Biochemist: The target is a Zn-dependent protease with an MMP-like domain: MPVRMSDDDFDGLVSDALDTIPAELTDAIDNVVILVEAHNPEAPDILGLYHGVALTSRDHDYGGFLPDTITIYREPILAMCHSREQVVHEVAVTVIHEIAHHFGIDDAWLHANGWG

The starting binder is an antibody Fv: VH: QVQLQQSGPRLVRPSQTLSLTCAISGDSIRNGIKAWSWIRQSPSRGLEWLGRTQRTLKWQNDYAVSVKSRITVNPDTSRNQFTLQLNSVTPEDTALYYCARIDYFLDEVPSVVLHYWGQGTLVTVSS VL: QSALTQPASVSGSPGQSITISCTGTSSDIGRYNYVNWYQQHPDKAPKVLLYEVSKRPSGVSSRFSGSKSGNTASLTISGLQAEDQADYHCSSGNKDKKYVFGGGTKLTVL

The predicted pose of the binder on its target:
Amino acid sequence: MPVRMSDDDFDGLVSDALDTIPAELTDAIDNVVILVEAHNPEAPDILGLYHGVALTSRDHDYGGFLPDTITIYREPILAMCHSREQVVHEVAVTVIHEIAHHFGIDDAWLHANGWG
Amino acid sequence: QVQLQQSGPRLVRPSQTLSLTCAISGDSIRNGIKAWSWIRQSPSRGLEWLGRTQRTLKWQNDYAVSVKSRITVNPDTSRNQFTLQLNSVTPEDTALYYCARIDYFLDEVPSVVLHYWGQGTLVTVSS
Amino acid sequence: QSALTQPASVSGSPGQSITISCTGTSSDIGRYNYVNWYQQHPDKAPKVLLYEVSKRPSGVSSRFSGSKSGNTASLTISGLQAEDQADYHCSSGNKDKKYVFGGGTKLTVL
């Protein structure tokens, strides 16, 4: 049975999930904030999406003060989860996979560190 | 309704540390889609952004080059507030200090808006 | 020196239109649309007036409009009113993760 919770409760679990991400990843990441939205209207089943310029393909003057974003989509995550602990885990996995896509971190590293 | 309430001493002696606090009501400092900033204003320099703290994947700080060697902005999640510390002050640091929330979205449009401001604290650096 | 250049003062009569300029570099203004305008009355904190060059927050009069051409952003106030007498500040986020302000413009309503 899919878990239900308030938007404020979900936001709290997102914060908890960020605390579980290994420091070697979070220390390598600069100026990336988390957004929460209900779903992506163009792809309603995706769990997350990174917006920004990948560091491995950065152009010279991409912006400045405005951070890159990782959007976490609440509805599809809740639909696949059966507990609050599963929500925390799934959000962390989603964030890490979006980071890996942006930085070009391969799947072998993710597997070796329990995020595969 | 979001409100930012400042507190701290208004007179600081040269070479000491200027410390101010900004208490947040109507919002949570842990909100990851916002940042928490200090700005100061003086007749000679106008408005000057000093720095921000934000919850990215961790707590991350960015500071203006002019004060980078002397400034610290710290979140205090247990008290829902953030602080400014500016070390080794001189009379050039005399200014009206503001805290403000940076909104990265306003009306669902990406932006960098100082949307809510504290009431301001005039800090004089003098013997 | 402010990173963004504004005239120190402008003036106008009630009912007229005035324009305040804000000039920076390609990386401050020209390439990106992160220019904001703030209105500040005496003894008050600044208040956002326009964001992303030309967008108005809820509650801001349509008398305030914004535009950008090249490296110069402009704030236009139409139908000038006595209550518009204030300081006006432009700002932008630039490429070095810094937030910068213009020097400010004092508007006097004659």

Where do they meet?

Structural biologist: Every structure and binding effect here is computed, and none is measured. Numbering is sequential along each chain, with H: and L: marking the heavy and light chains and target residues unprefixed.

The site spans helices, strands and loops. In CDR-H2, H:Leu57 nestles among Thr26, Ile29, Ile34 and Ile99, while H:Arg55 and H:Lys58 pair with Asp19 and Asp27. Both chains gather around a target loop bearing Phe65, Leu66 and Pro67.

Biochemist: What does the first trial, L:Arg31Ser/L:Lys97Asp, do?

Structural biologist: It ranks about level with the start, which remains the working design. In CDR-L1, L:Arg31 gives up a salt bridge to Asp61, and in CDR-L3, L:Lys97 gives up one to Asp30. H:Lys58 switches from Asp27 to Asp30, which may partly compensate.

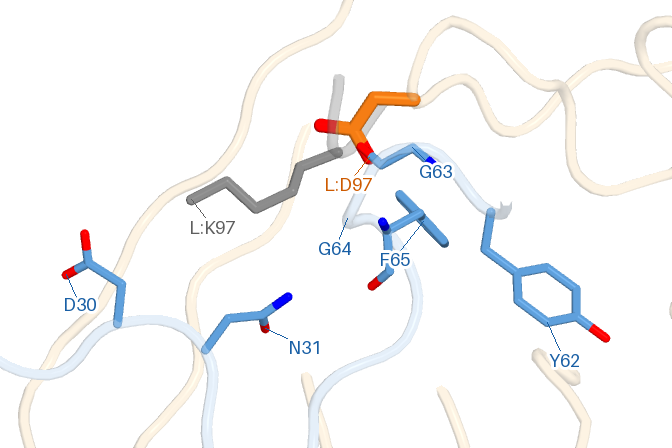
L:Lys97Asp near Asp30 and Phe65, with the old side chain gray, the new one orange and target residues blue. In every panel, a dashed line is a polar contact in that particular model; the description keeps to bonds found in a majority of the models.

Biochemist: And L:Lys95Arg/L:Lys97Thr?

Structural biologist: The prediction hardly moves, so neither is kept. Both side chains at L:95 only graze the target. The bridge from L:97 to Asp30 again disappears and H:Lys58 again steps in, suggesting that this pairing is replaceable.

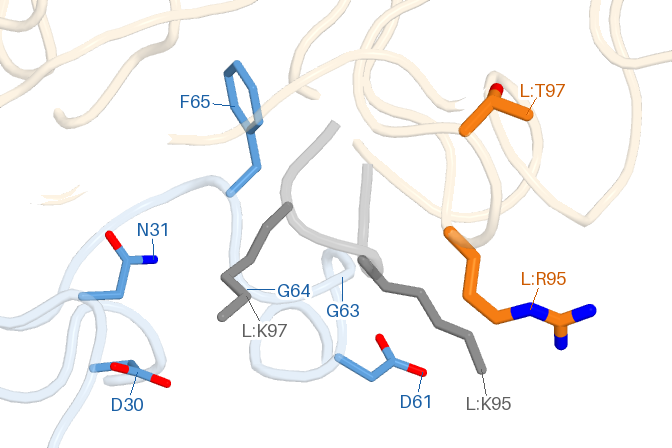
L:Lys95Arg/L:Lys97Thr with target residues Asp30, Asp61, Gly63 and Gly64.

Biochemist: What about H:Val109Pro?

Structural biologist: Its predicted effect is neutral, and the working design stays put. Neither valine nor proline at this CDR-H3 position holds a contact. Nearby, H:Leu106 reaches Thr69 and H:Pro110 reaches Leu66, but L:Tyr32 lets go of Asp61.

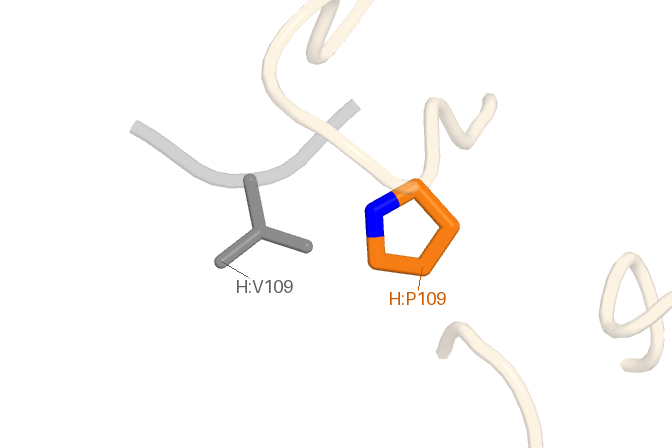
H:Val109Pro, with the old binder laid onto the new pose and no target residue close enough to draw.

Biochemist: How does H:Asn31Leu/H:Val109Pro fare?

Structural biologist: The pair is predicted to improve binding and becomes the working design. In CDR-H1, asparagine has no lasting contact, whereas H:Leu31 lies against Asp11 and Val14 on a target helix. H:Ile33 also gains Pro67, though some contacts with Phe65 are lost. Since the proline alone is neutral, the leucine probably supplies the gain by covering nonpolar helix surface.

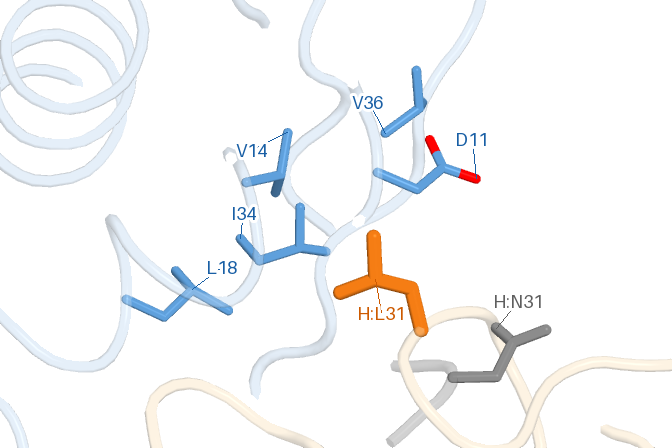
H:Asn31Leu beside target residues Asp11, Val14 and Ile34.

Biochemist: What happens with H:Leu31Ser/H:Gln60Phe?

Structural biologist: It ranks worse and is dropped. The small, polar serine loses the packing against Asp11 and Val14. In CDR-H2, phenylalanine rests on Asp30 and Asn31 but cannot make glutamine's hydrogen bonds to them. This trial alone cannot separate the two losses.

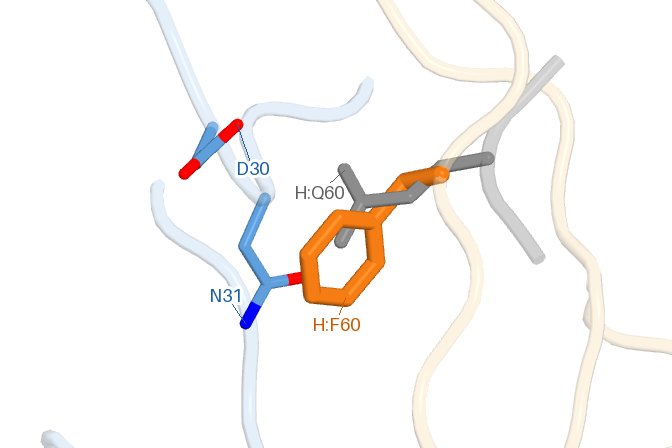
H:Gln60Phe beside target residues Asp30 and Asn31.

Biochemist: And H:Arg55Tyr/H:Thr56Val, both in CDR-H2?

Structural biologist: They come out behind in the prediction and are discarded. Arginine hydrogen-bonds to Ser15, leans on Leu18 and forms a salt bridge with Asp19, while tyrosine offers just a hydrogen bond to Asp19. Valine keeps threonine's contacts with Asn31 and Val32 and adds Ile29. H:Leu31 also slips off Val14, so reduced contact with the helix may be the cost.

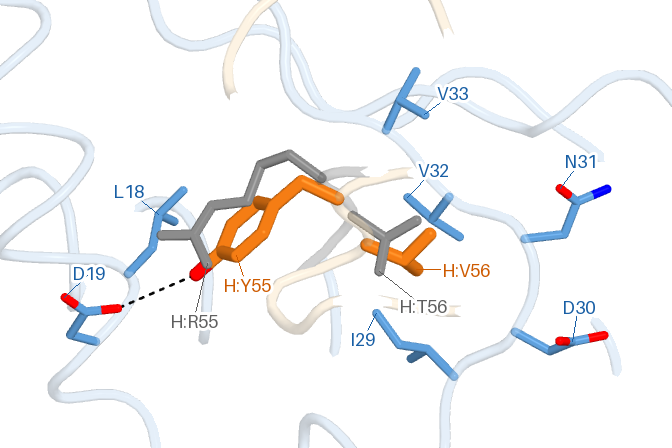
H:Arg55Tyr/H:Thr56Val with target residues Leu18, Asp19, Ile29 and Val32.

Biochemist: What does H:Leu31Ser/H:Leu106Glu do?

Structural biologist: The predicted effect is negative, so both leucines stay. Serine merely brushes Ser15. In CDR-H3, H:106 trades packing against Leu66 for contact with Leu35 and a hydrogen bond to Thr71, but brings its new negative charge close to Glu37. Lost packing and repulsion could both matter, and a shift in the whole pose blurs the cause.

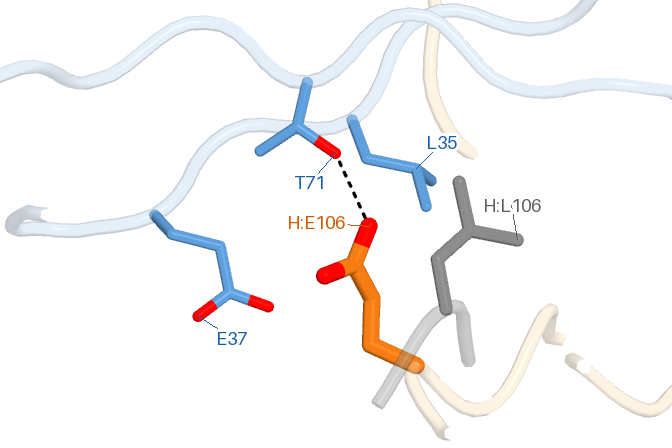
H:Leu106Glu near Leu35, Glu37 and Thr71, with the old binder laid onto the new pose.

Biochemist: How about H:Gly32Ile/H:Arg55Leu?

Structural biologist: It ranks much the same and is not adopted. Glycine in CDR-H1 skims the strand from Val33 to Leu35, and isoleucine finds no stable partner. Leucine abandons arginine's helix contacts, while H:Arg30 picks up a hydrogen bond to Ser15. The Asp19 salt bridge appears dispensable here.

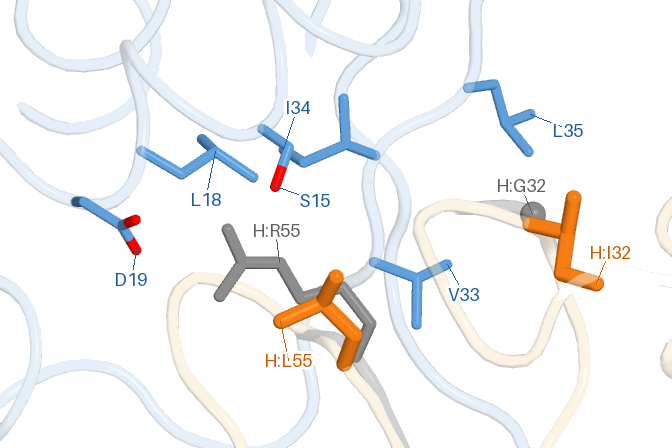
H:Gly32Ile/H:Arg55Leu with target residues Ser15, Asp19, Val33 and Leu35.

Biochemist: What comes of L:Gly93Ile?

Structural biologist: This mutation comes out ahead in the prediction and joins the working design. Glycine in CDR-L3 scarcely reaches Phe65, whereas isoleucine sets a branched hydrocarbon against it. L:Lys97 now meets Phe65 too, and H:Pro110 meets Tyr62. Fuller burial of the Phe65 ring is the likely benefit.

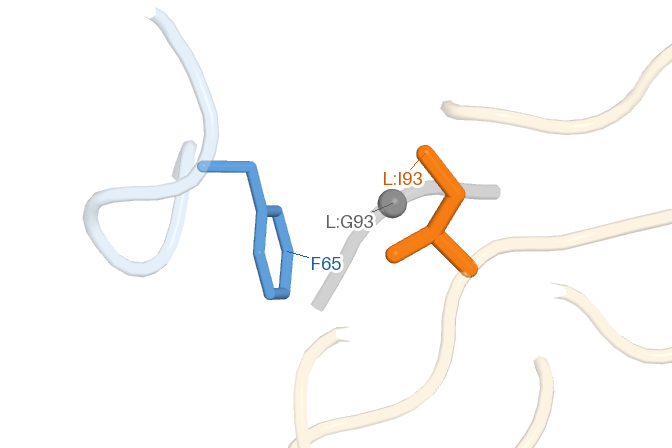
L:Gly93Ile beside target residue Phe65.

Biochemist: And H:Arg55Tyr/H:Phe105Glu?

Structural biologist: There is little predicted change, and neither is carried forward. Tyrosine retains only the Leu18 contact, with H:Arg30 taking over the hydrogen bonds to Ser15. In CDR-H3, H:Phe105 has no persistent contact in the working design, nor does its replacement. Tyrosine at H:55 can therefore be tolerated in some settings.

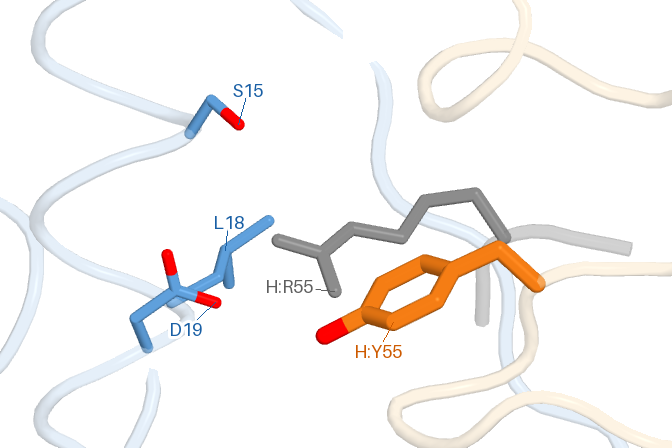
H:Arg55Tyr beside target residues Ser15, Leu18 and Asp19.

Biochemist: Where does H:Thr56Phe land?

Structural biologist: Roughly level, so threonine stays. The ring extends contact from Val32 to Asn31 and Val33, but H:Leu57 loses Ile99 and H:Gln60 rearranges against Asp30. Touching more of the target need not produce a net gain.

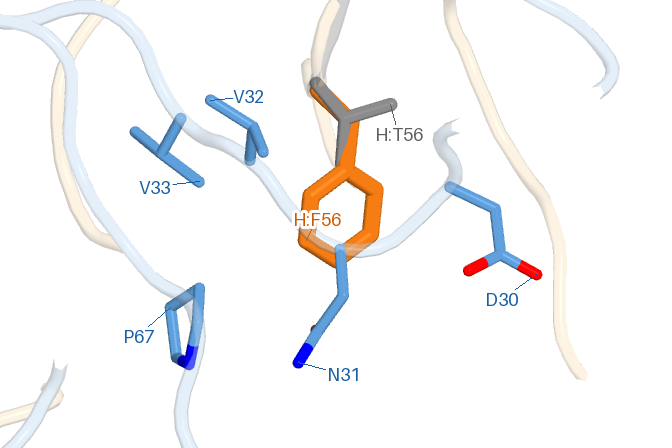
H:Thr56Phe with target residues Asn31, Val32 and Val33.

Biochemist: What about L:Tyr32Gly/L:Asn94Asp?

Structural biologist: The pair is predicted to impair binding and is set aside. The CDR-L1 tyrosine covers Asp61, Tyr62 and Gly63, while glycine makes only glancing contact with His60. Neither residue at L:94 holds the target in this comparison. Removing the ring is the visible loss, although added negative charge could also hurt at this acidic site.

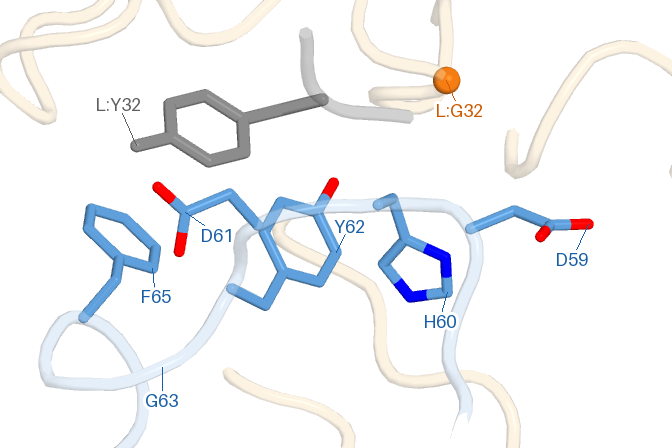
L:Tyr32Gly near target residues His60, Asp61, Tyr62 and Gly63.

Biochemist: How does H:Glu108Ala/L:Lys97Ile compare?

Structural biologist: It ranks worse, leaving the working design unchanged. In CDR-H3, alanine loses glutamate's hydrogen bond and packing with the target's Thr56. Isoleucine at L:97 touches Phe65, as lysine does. Hydrogen bonds from H:Arg30 to Asp8 and H:Gln60 to Asp30 also vanish, so lost polar contacts are a plausible cause, without singling out either mutation.

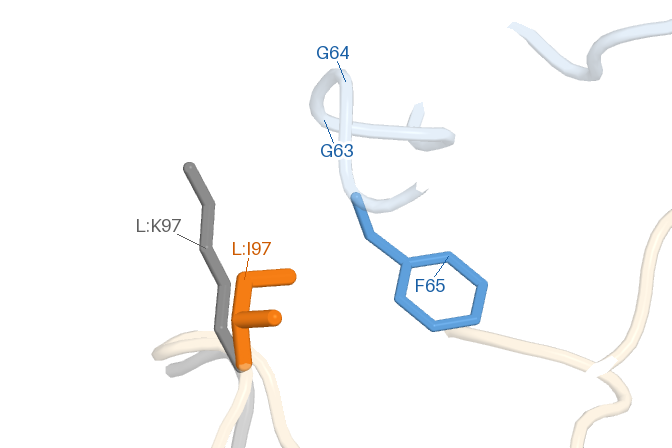
L:Lys97Ile beside target residues Gly63, Gly64 and Phe65.

Biochemist: And H:Leu57Gln/H:Leu106Ile?

Structural biologist: That comes out far behind in the prediction and is rejected. H:Leu57 fills a largely hydrophobic pocket formed by Thr26, Ile29, Val32, Ile34 and Ile99. Glutamine adds hydrogen bonds to the target backbone but loses Ile34 and Ile99, and those bonds may not repay the cost of taking an amide out of water. H:106 also moves from Leu66 to Pro67, so it may share the blame.

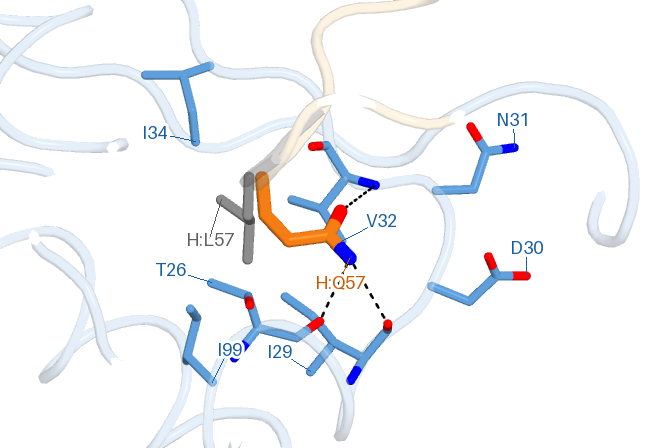
H:Leu57Gln with target residues Thr26, Ile29, Val32, Ile34 and Ile99.

Biochemist: What does H:Gln60Phe do by itself?

Structural biologist: Predicted binding is essentially unchanged, and it is not kept. The hydrogen bonds to Asp30 and the Asn31 backbone go, leaving a faint contact with Asp30. This points to serine as the problem in H:Leu31Ser/H:Gln60Phe, although the working design has changed since that trial.

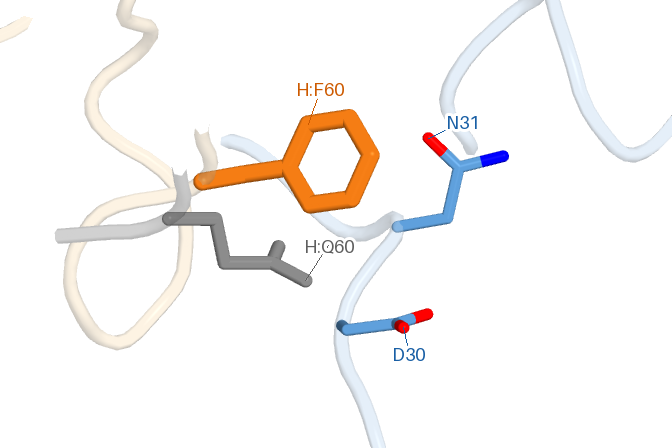
H:Gln60Phe with target residues Asp30 and Asn31.

Biochemist: What is the result for H:Gln60Arg/L:Lys97Asn?

Structural biologist: The predicted effect is positive, and both enter the working design. Arginine leaves Asp30, lies along Asn31, and hydrogen-bonds to both Asn31 and the Gly64 backbone. L:Asn97 preserves the packing against Phe65 and adds a hydrogen bond to its backbone. Together they may secure that loop more firmly, though neither mutation is tested alone.

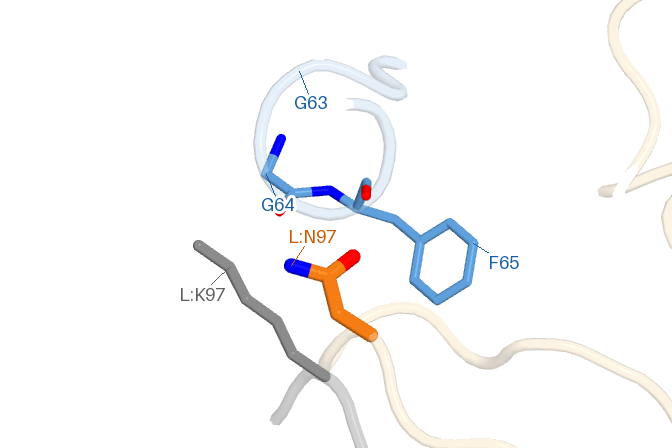
L:Lys97Asn beside target residues Gly63, Gly64 and Phe65.

Biochemist: How about H:Arg55Glu/H:Pro110Met?

Structural biologist: It ranks far worse, so neither is retained. Glutamate keeps Leu18 but loses the bonds to Ser15 and Asp19. Since uncharged replacements can be tolerated, repulsion from Asp19 is a likelier explanation than the missing bridge alone. Methionine touches Leu66 as proline does, but removing proline could also loosen CDR-H3.

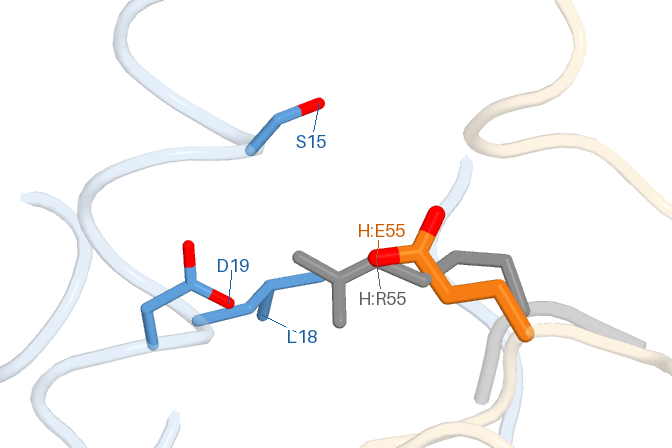
H:Arg55Glu beside target residues Ser15, Leu18 and Asp19.

Biochemist: Which design is best overall?

Structural biologist: The one carrying H:Asn31Leu/H:Gln60Arg/H:Val109Pro/L:Gly93Ile/L:Lys97Asn. It ranks far better than the start, and its interface is predicted with confidence.

Its sequence is: VH: QVQLQQSGPRLVRPSQTLSLTCAISGDSIRLGIKAWSWIRQSPSRGLEWLGRTQRTLKWRNDYAVSVKSRITVNPDTSRNQFTLQLNSVTPEDTALYYCARIDYFLDEPPSVVLHYWGQGTLVTVSS VL: QSALTQPASVSGSPGQSITISCTGTSSDIGRYNYVNWYQQHPDKAPKVLLYEVSKRPSGVSSRFSGSKSGNTASLTISGLQAEDQADYHCSSINKDNKYVFGGGTKLTVL

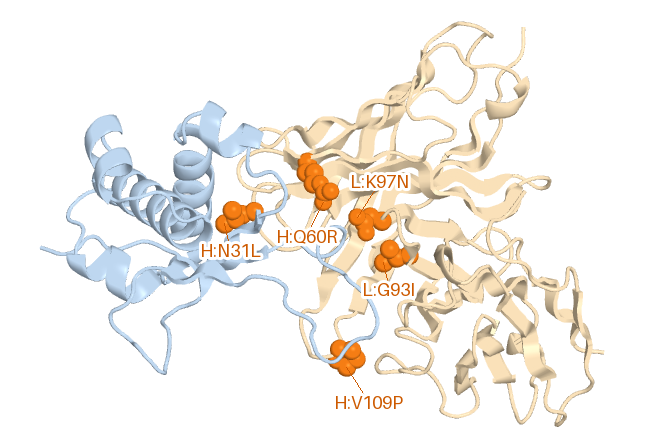
The whole final complex, with the target pale blue, the binder pale orange and side chains that differ from the start as orange spheres.

Biochemist: So what does this target want from a binder?

Structural biologist: The predictions favor nonpolar side chains at three places: H:Leu31 against Asp11, Val14 and Ile34; H:Leu57 in the pocket around Ile29 and Val32; and L:Ile93 against Phe65, alongside H:Arg52, H:Tyr104, H:Val112 and L:Tyr99. They also favor polar side chains that reach the backbone of Gly64 and Phe65, as H:Arg60 and L:Asn97 do together. The starting light-chain salt bridges seem replaceable, and aromatic bulk at H:56 or H:60 brings no predicted gain.

The warnings come from paired mutations, so they are less certain. The predictions argue against serine at H:31, stripping the side chains from L:Tyr32 or H:Glu108, and placing an acid beside Glu37. Above all, they favor keeping polar groups out of the H:Leu57 pocket and negative charge at H:55 away from Asp19.